# A nanobody against a predicted bacterial transcriptional regulator

Target sequence: MNTNIKLNNRLKVARAELNISQGQLASMAGVSRQTISSIETGQYCPSAKLALILSKCLQKNFEDLFYLEEE

Starting nanobody (VHH): QVQLVESGGGSAQPGGSLRLSCAVSGSLDDIMFMGWFRQAPGKQRELVARIIAVDGGTNYADSVKGRFTISRDNGWNTVYLQSNSLKPEDSAVYYCNVQRLPLRPTAENMYWGQGTQVTVSS

Predicted starting complex, target first:
Amino acid sequence: MNTNIKLNNRLKVARAELNISQGQLASMAGVSRQTISSIETGQYCPSAKLALILSKCLQKNFEDLFYLEEE
Amino acid sequence: QVQLVESGGGSAQPGGSLRLSCAVSGSLDDIMFMGWFRQAPGKQRELVARIIAVDGGTNYADSVKGRFTISRDNGWNTVYLQSNSLKPEDSAVYYCNVQRLPLRPTAENMYWGQGTQVTVSS
């Protein structure tokens, strides 16, 4: 049975603060734009490595960018 | 390690122009942003303009859009800020800034020049 807990994020807000696009963030992180979009919408839970890379690219602490939420 | 040397600051009349240059040396791998910040007395340092290294896109502060243009040479050895239609509120110390992808947790990722004063007479 899957838990009712999901990983949520503030990627869209953080990108807007840096004024960068999904495509630009994807290029920085070495993934596709569609990967960034699917993470932002919650359709894809990134690996810990990718989540940390995104946090560093967006100049945020991991905990400020990713958090747990009950569905 | 990255070293930044600014030039081109000075005094201008309102409506005048200055071109700031930043000579960049050292390792240029993994650059995320290159650009300019400024700080007026009693204010926080603010972004003026930057280049997003992955695709050459640019960001400008609203206060300088249409008046300032950031550019770079092909080798990323020099970053320029062409500052036109200068106003007294543009008076500040301007800092060249390079930000690297933070791929190593303990490594320095943000580099600053010494700053160059821009003064626009009121």

The site comprised the target's helical residues Glu17, Leu18, Gln24, Ser27, Met28, Ile53, Lys56 and Cys57, with Asn19, Ile20 and Gln59 in loops. Numbering is sequential along each chain and follows no antibody scheme. All structures and outcomes were computed, and none was confirmed by experiment.

Initially, the binder's Met32 and Phe33 (CDR1) shared the target's Met28, while CDR2 lay against Asn19, Gln24, Ser27 and Met28, and CDR3 reached Lys56 and Gln59. Each mutant was made from and compared with the template, the best design up to that point.

## The loops around the target's Met28

With L101M in CDR3, the complex was predicted to form about as readily. The binder's leucine had grazed the target's Met28 and Cys57, whereas methionine rested on Lys56. The binder's Val54 meanwhile lost Gln24, so the changes may have cancelled, and the swap was not kept.

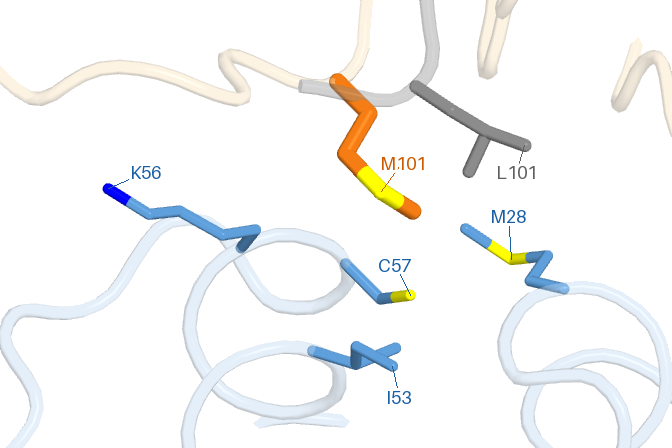
L101M beside Met28, Ile53, Lys56 and Cys57, with the old side chain gray, the new one orange and target residues blue. Each close-up shows one of several predicted models, with close polar atoms joined by dashes; only those that persist from model to model count as bonds in the text.

F33I in CDR1 seemed to hurt predicted binding badly. Phenylalanine had covered the target's Ile20 and Met28, and the mutant could not be placed reliably. A smaller, branched side chain probably could not replace the ring's broad face.

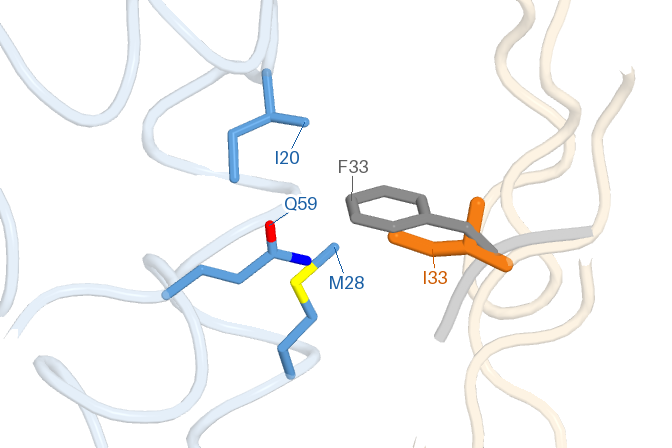
F33I laid onto the template's pose, with target Ile20, Met28 and Gln59.

With V54N in CDR2, predicted affinity fell steeply. Valine had sat against the target's Gln24, Ser27 and Met28, and the mutant had no dependable pose. A polar amide may have suited that partly greasy surface poorly.

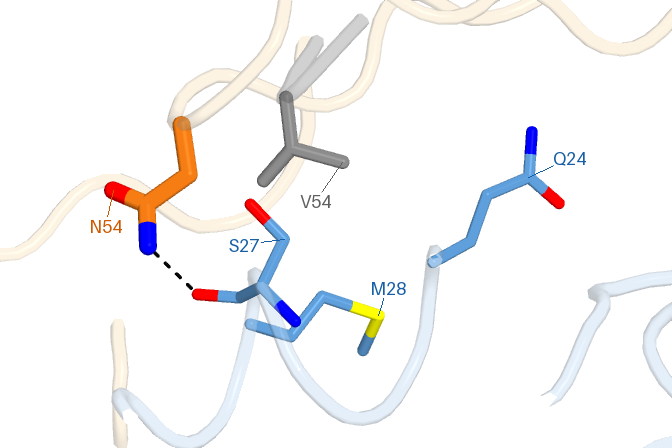
V54N with target Gln24, Ser27 and Met28.

## CDR2 near the target's Leu18, and CDR1

R50K in CDR2 weakened modelled affinity. Arginine had only brushed the target's Leu18, yet the lysine mutant docked uncertainly. Keeping the positive charge was apparently not enough.

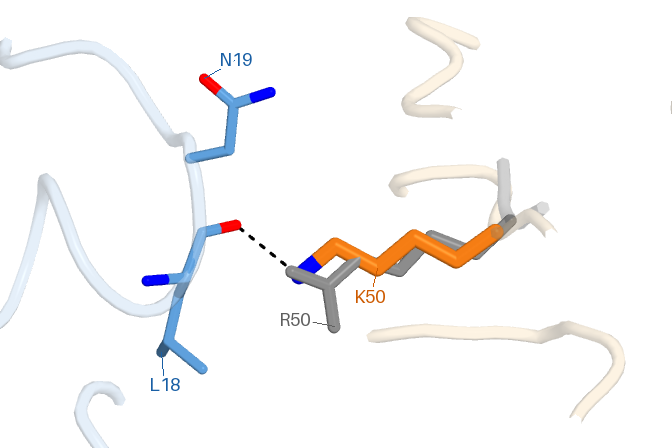
R50K with target Leu18 and Asn19.

I31L in CDR1 strengthened predicted binding, and this mutant became the template. Neither side chain touched the target consistently, so contacts did not explain the gain. An effect on loop shape was one possibility.

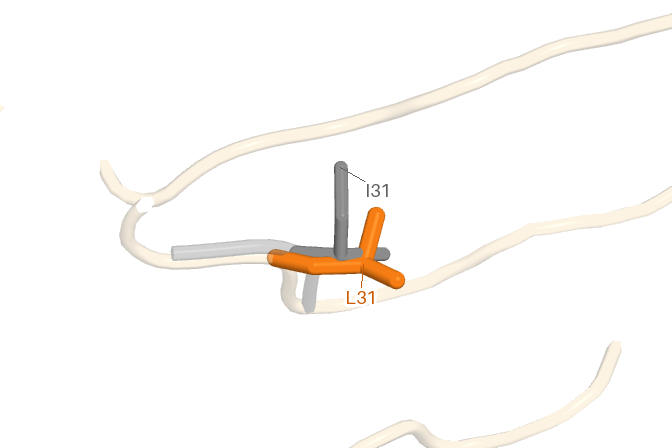
I31L, with no target residue near enough to draw.

With M32L next door, the complex was expected to form far less readily. Methionine had skimmed the target's Cys57 and Gln59 in this template. Leucine settled on Cys57, but the binder's Ile52 and Val54 both lost Gln24, suggesting that the local fit came at CDR2's expense.

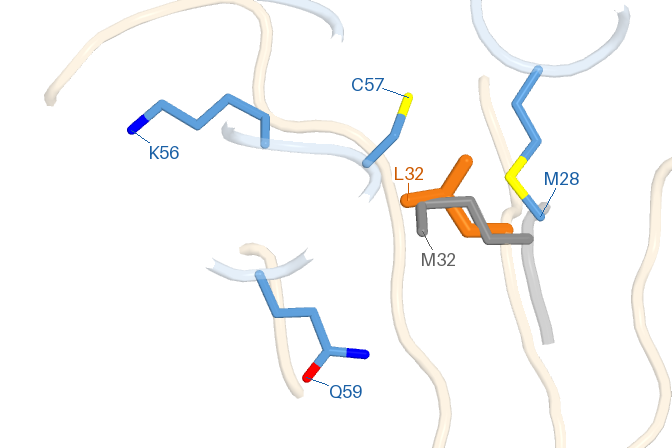
M32L with target Met28, Lys56, Cys57 and Gln59.

## The target's Gln59 and Leu18

Q99T in CDR3 seemed to hurt predicted binding. Glutamine had hydrogen-bonded to the target's Gln59, which threonine hardly reached. The shorter side chain was probably too distant in this pose.

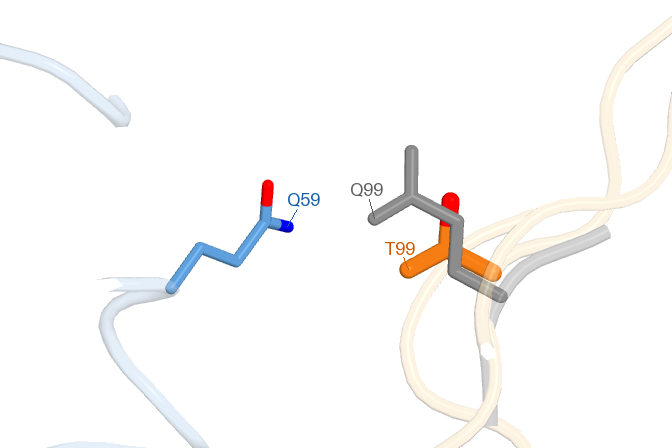
Q99T with target Gln59.

With R50M and the CDR3 swap M110N together, computed affinity fell sharply. The pose shifted: Met50 grazed the target's Met28 instead of Leu18, and Asn110 brushed Gln59, where methionine had made no steady contact. The binder's Asn97 gained a hydrogen bond to Gln59, but its Val54 left Gln24 and Met28, and its Asp55 lost a hydrogen bond to Gln24.

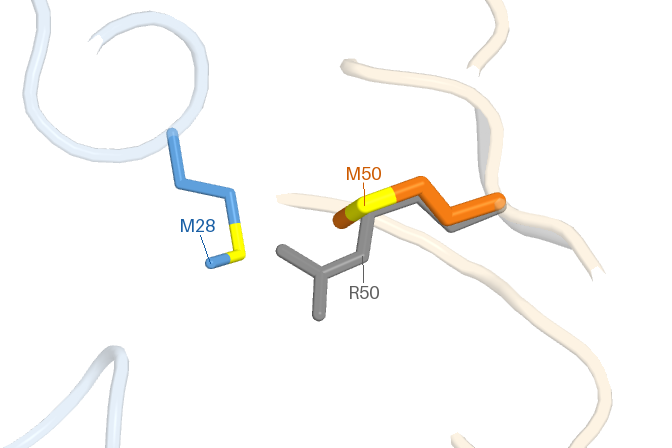
R50M with target Met28, the old binder laid onto the new pose.

R50M alone greatly weakened modelled affinity. Arginine's light touch on the target's Leu18 gave way to an uncertain pose, so this template did not tolerate methionine there even without M110N.

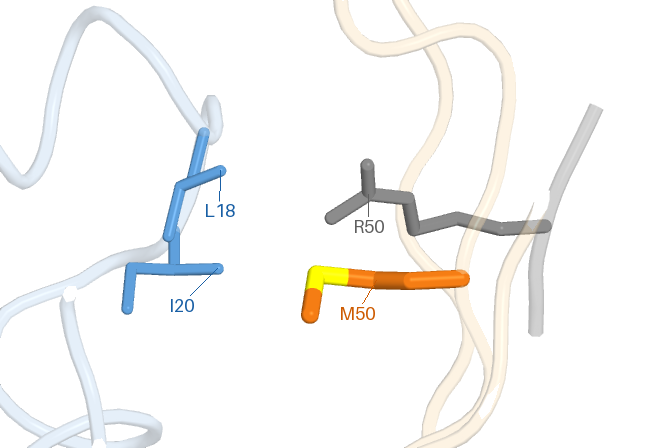
R50M with target Leu18 and Ile20.

R50K, now alongside Leu31, greatly weakened predicted binding and again gave no reliable pose. Arginine's marginal contact with the target's Leu18 did not explain such sensitivity.

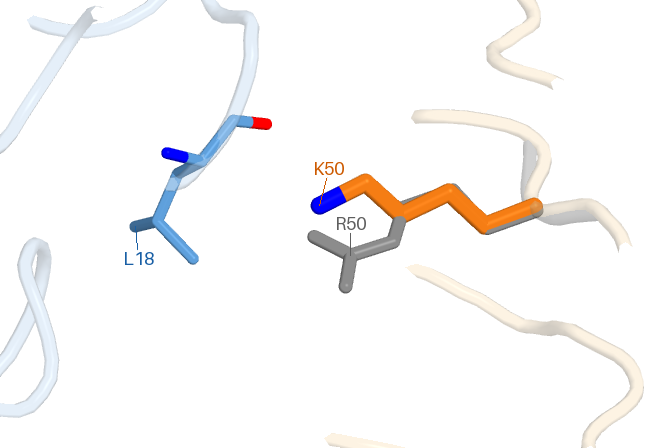
R50K laid onto the template's pose, with target Leu18.

## CDR1 and the target's Ile20 and Cys57

With L31A, the complex was predicted to form far less readily. Leucine had no lasting target contact, but the alanine mutant could not be placed with confidence. Bulk here may have supported CDR1 from within the binder.

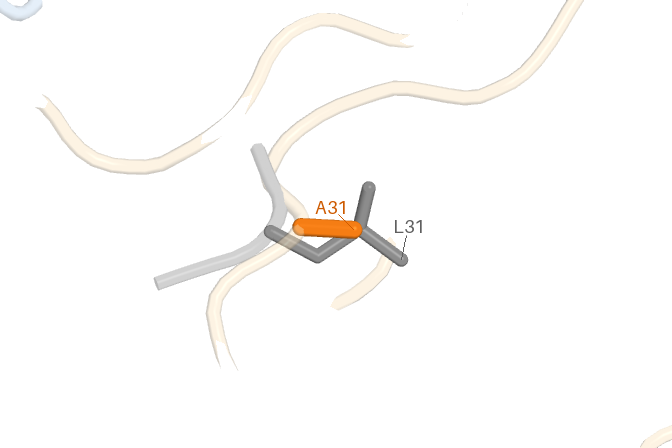
L31A laid onto the template's pose, with no target residue near enough to draw.

M32L paired with A107D in CDR3 seemed very damaging to predicted binding. Met32 had lightly touched the target's Cys57 and Gln59, Ala107 had no regular partner, and the mutant's pose was unresolved. M32L had already fared badly on this template, so the aspartate's share was unclear.

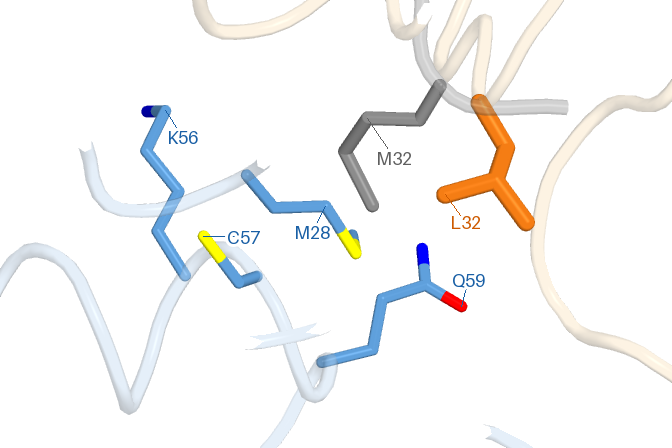
M32L with target Met28, Lys56, Cys57 and Gln59.

With F33L, expected affinity fell steeply. No dependable pose replaced the one in which the ring lay on the target's Ile20 and Met28. As with isoleucine, hydrophobicity alone appeared insufficient.

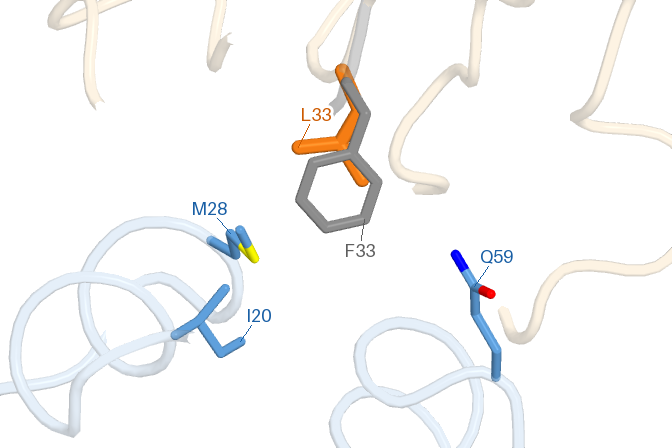
F33L laid onto the template's pose, with target Ile20, Met28 and Gln59.

## CDR2 and CDR3 across the site

R50M combined with Q99T improved modelled affinity, and the double mutant became the template. The binder shifted, so that Met50 packed on the target's Ile20, where arginine had only brushed Leu18, and Thr99 kept the hydrogen bond to Gln59. New contacts joined the binder's Met32 to Lys56, Phe33 to Gln59 and framework Phe37 to Leu18. Its Val54 gave up Gln24 and Met28, and its Asp55 lost the bond to Gln24.

Each swap had scored as harmful alone on the same template. Together they probably allowed a seating in which a nonpolar residue 50 met Ile20 and a short residue 99 could still reach Gln59.

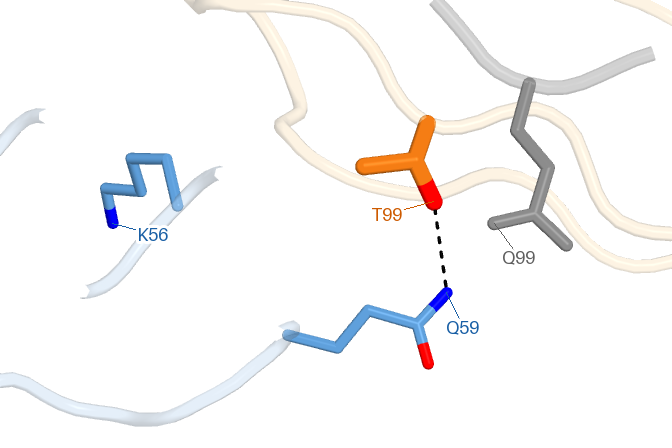
Q99T with target Lys56 and Gln59.

F33N with V54L greatly weakened predicted binding. The binder's Phe33 had by now been lying on the target's Leu18 and Gln59, and its Val54 on Ser27, but the mutant had no trustworthy pose. Losing the ring fitted the earlier results, although neither swap was isolated.

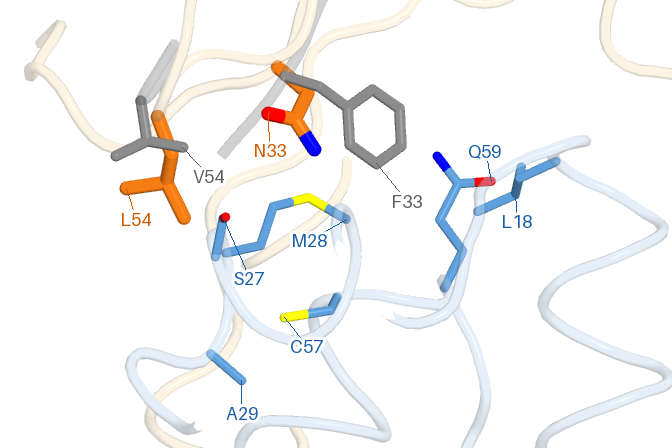
F33N and V54L laid onto the template's pose, with target Leu18, Ser27, Met28, Ala29, Cys57 and Gln59.

## The target helix carrying Lys56 and Cys57

With L101I and N109M in CDR3, the complex was expected to form far less readily, and its pose was uncertain. Leu101 had rested on the target's Ile53 and Lys56, while Asn109 had lain against Lys56 and hydrogen-bonded to its backbone. Methionine's side chain cannot replace that bond, and isoleucine branches differently from leucine, so either could have contributed.

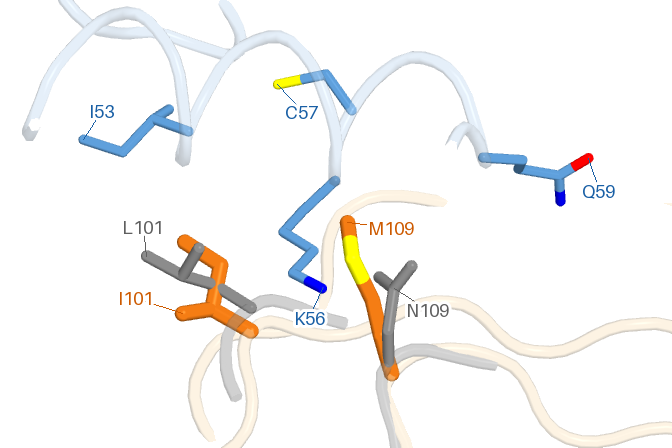
N109M and L101I laid onto the template's pose, with target Ile53, Lys56, Cys57 and Gln59.

M32L on this template seemed to help predicted binding greatly, and it was carried forward. Methionine had lain on the target's Lys56 and Cys57, whereas leucine packed between Met28 and Cys57. The shifted pose probably presented this nonpolar patch at an angle that suited leucine, which the earlier pose had not.

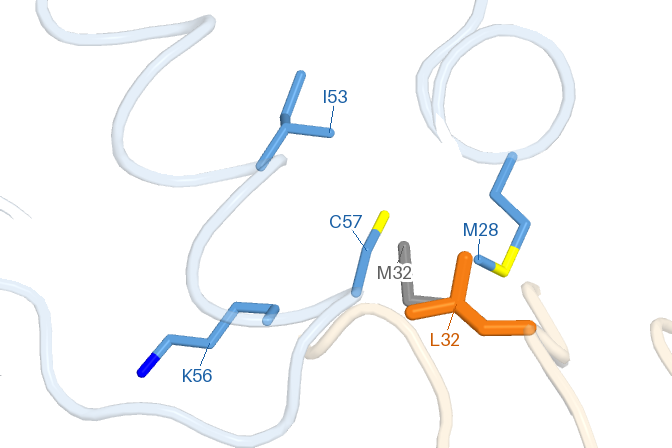
M32L with target Met28, Ile53, Lys56 and Cys57.

With T99E, computed affinity fell sharply. Threonine had hydrogen-bonded to the target's Gln59, and the glutamate mutant could not be docked reliably. A longer, charged side chain may have been hard to accommodate in the shifted pose.

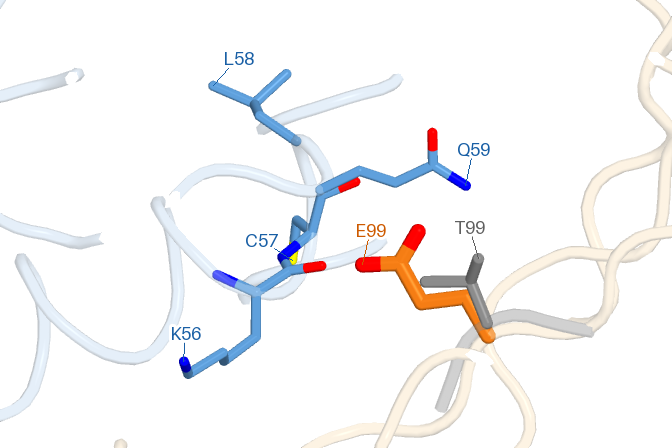
T99E laid onto the template's pose, with target Lys56, Cys57, Leu58 and Gln59.

## What the target wants from a binder

The best design carried I31L, M32L, R50M and Q99T. It had a confidently modelled interface and was predicted to bind far better than the starting nanobody.

Final sequence: QVQLVESGGGSAQPGGSLRLSCAVSGSLDDLLFMGWFRQAPGKQRELVAMIIAVDGGTNYADSVKGRFTISRDNGWNTVYLQSNSLKPEDSAVYYCNVTRLPLRPTAENMYWGQGTQVTVSS

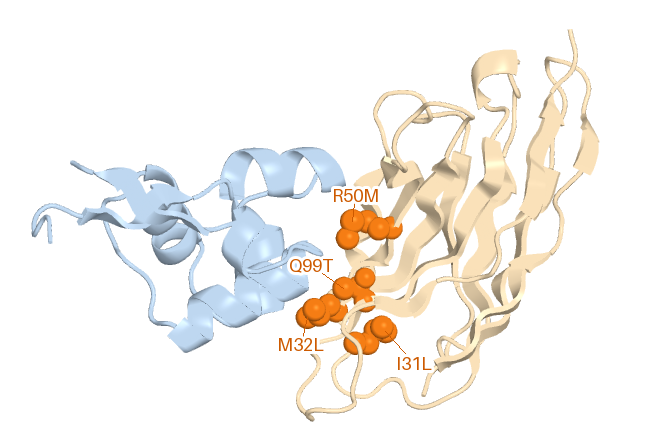
The final complex, with the target pale blue, the binder pale orange and the changed side chains as orange spheres.

The predictions favored nonpolar cover for the target's hydrophobic residues. The binder's Leu32 sat on Met28 and Cys57, Met50 on Ile20, and Ile52 on Gln24 and Met28. Its Phe33 and the framework's Phe37 and Leu47 gathered around Leu18, while Leu101 met Ile53 and, with Pro102, Lys56.

Neutral polar groups supplied the hydrogen bonds. The binder's Asn97 and Thr99 engaged the target's Gln59, Asn59 engaged Gln24, and Asn109 the backbone of Lys56. The backbone of the binder's Tyr60 bonded to Asn19.

On the binder, the predictions favored keeping the ring at 33, valine at 54 and leucine at 31, and avoiding lysine at 50 and glutamate at 99. They favored Met50 and Thr99 only as a pair, and Leu32 only once that pair was in place.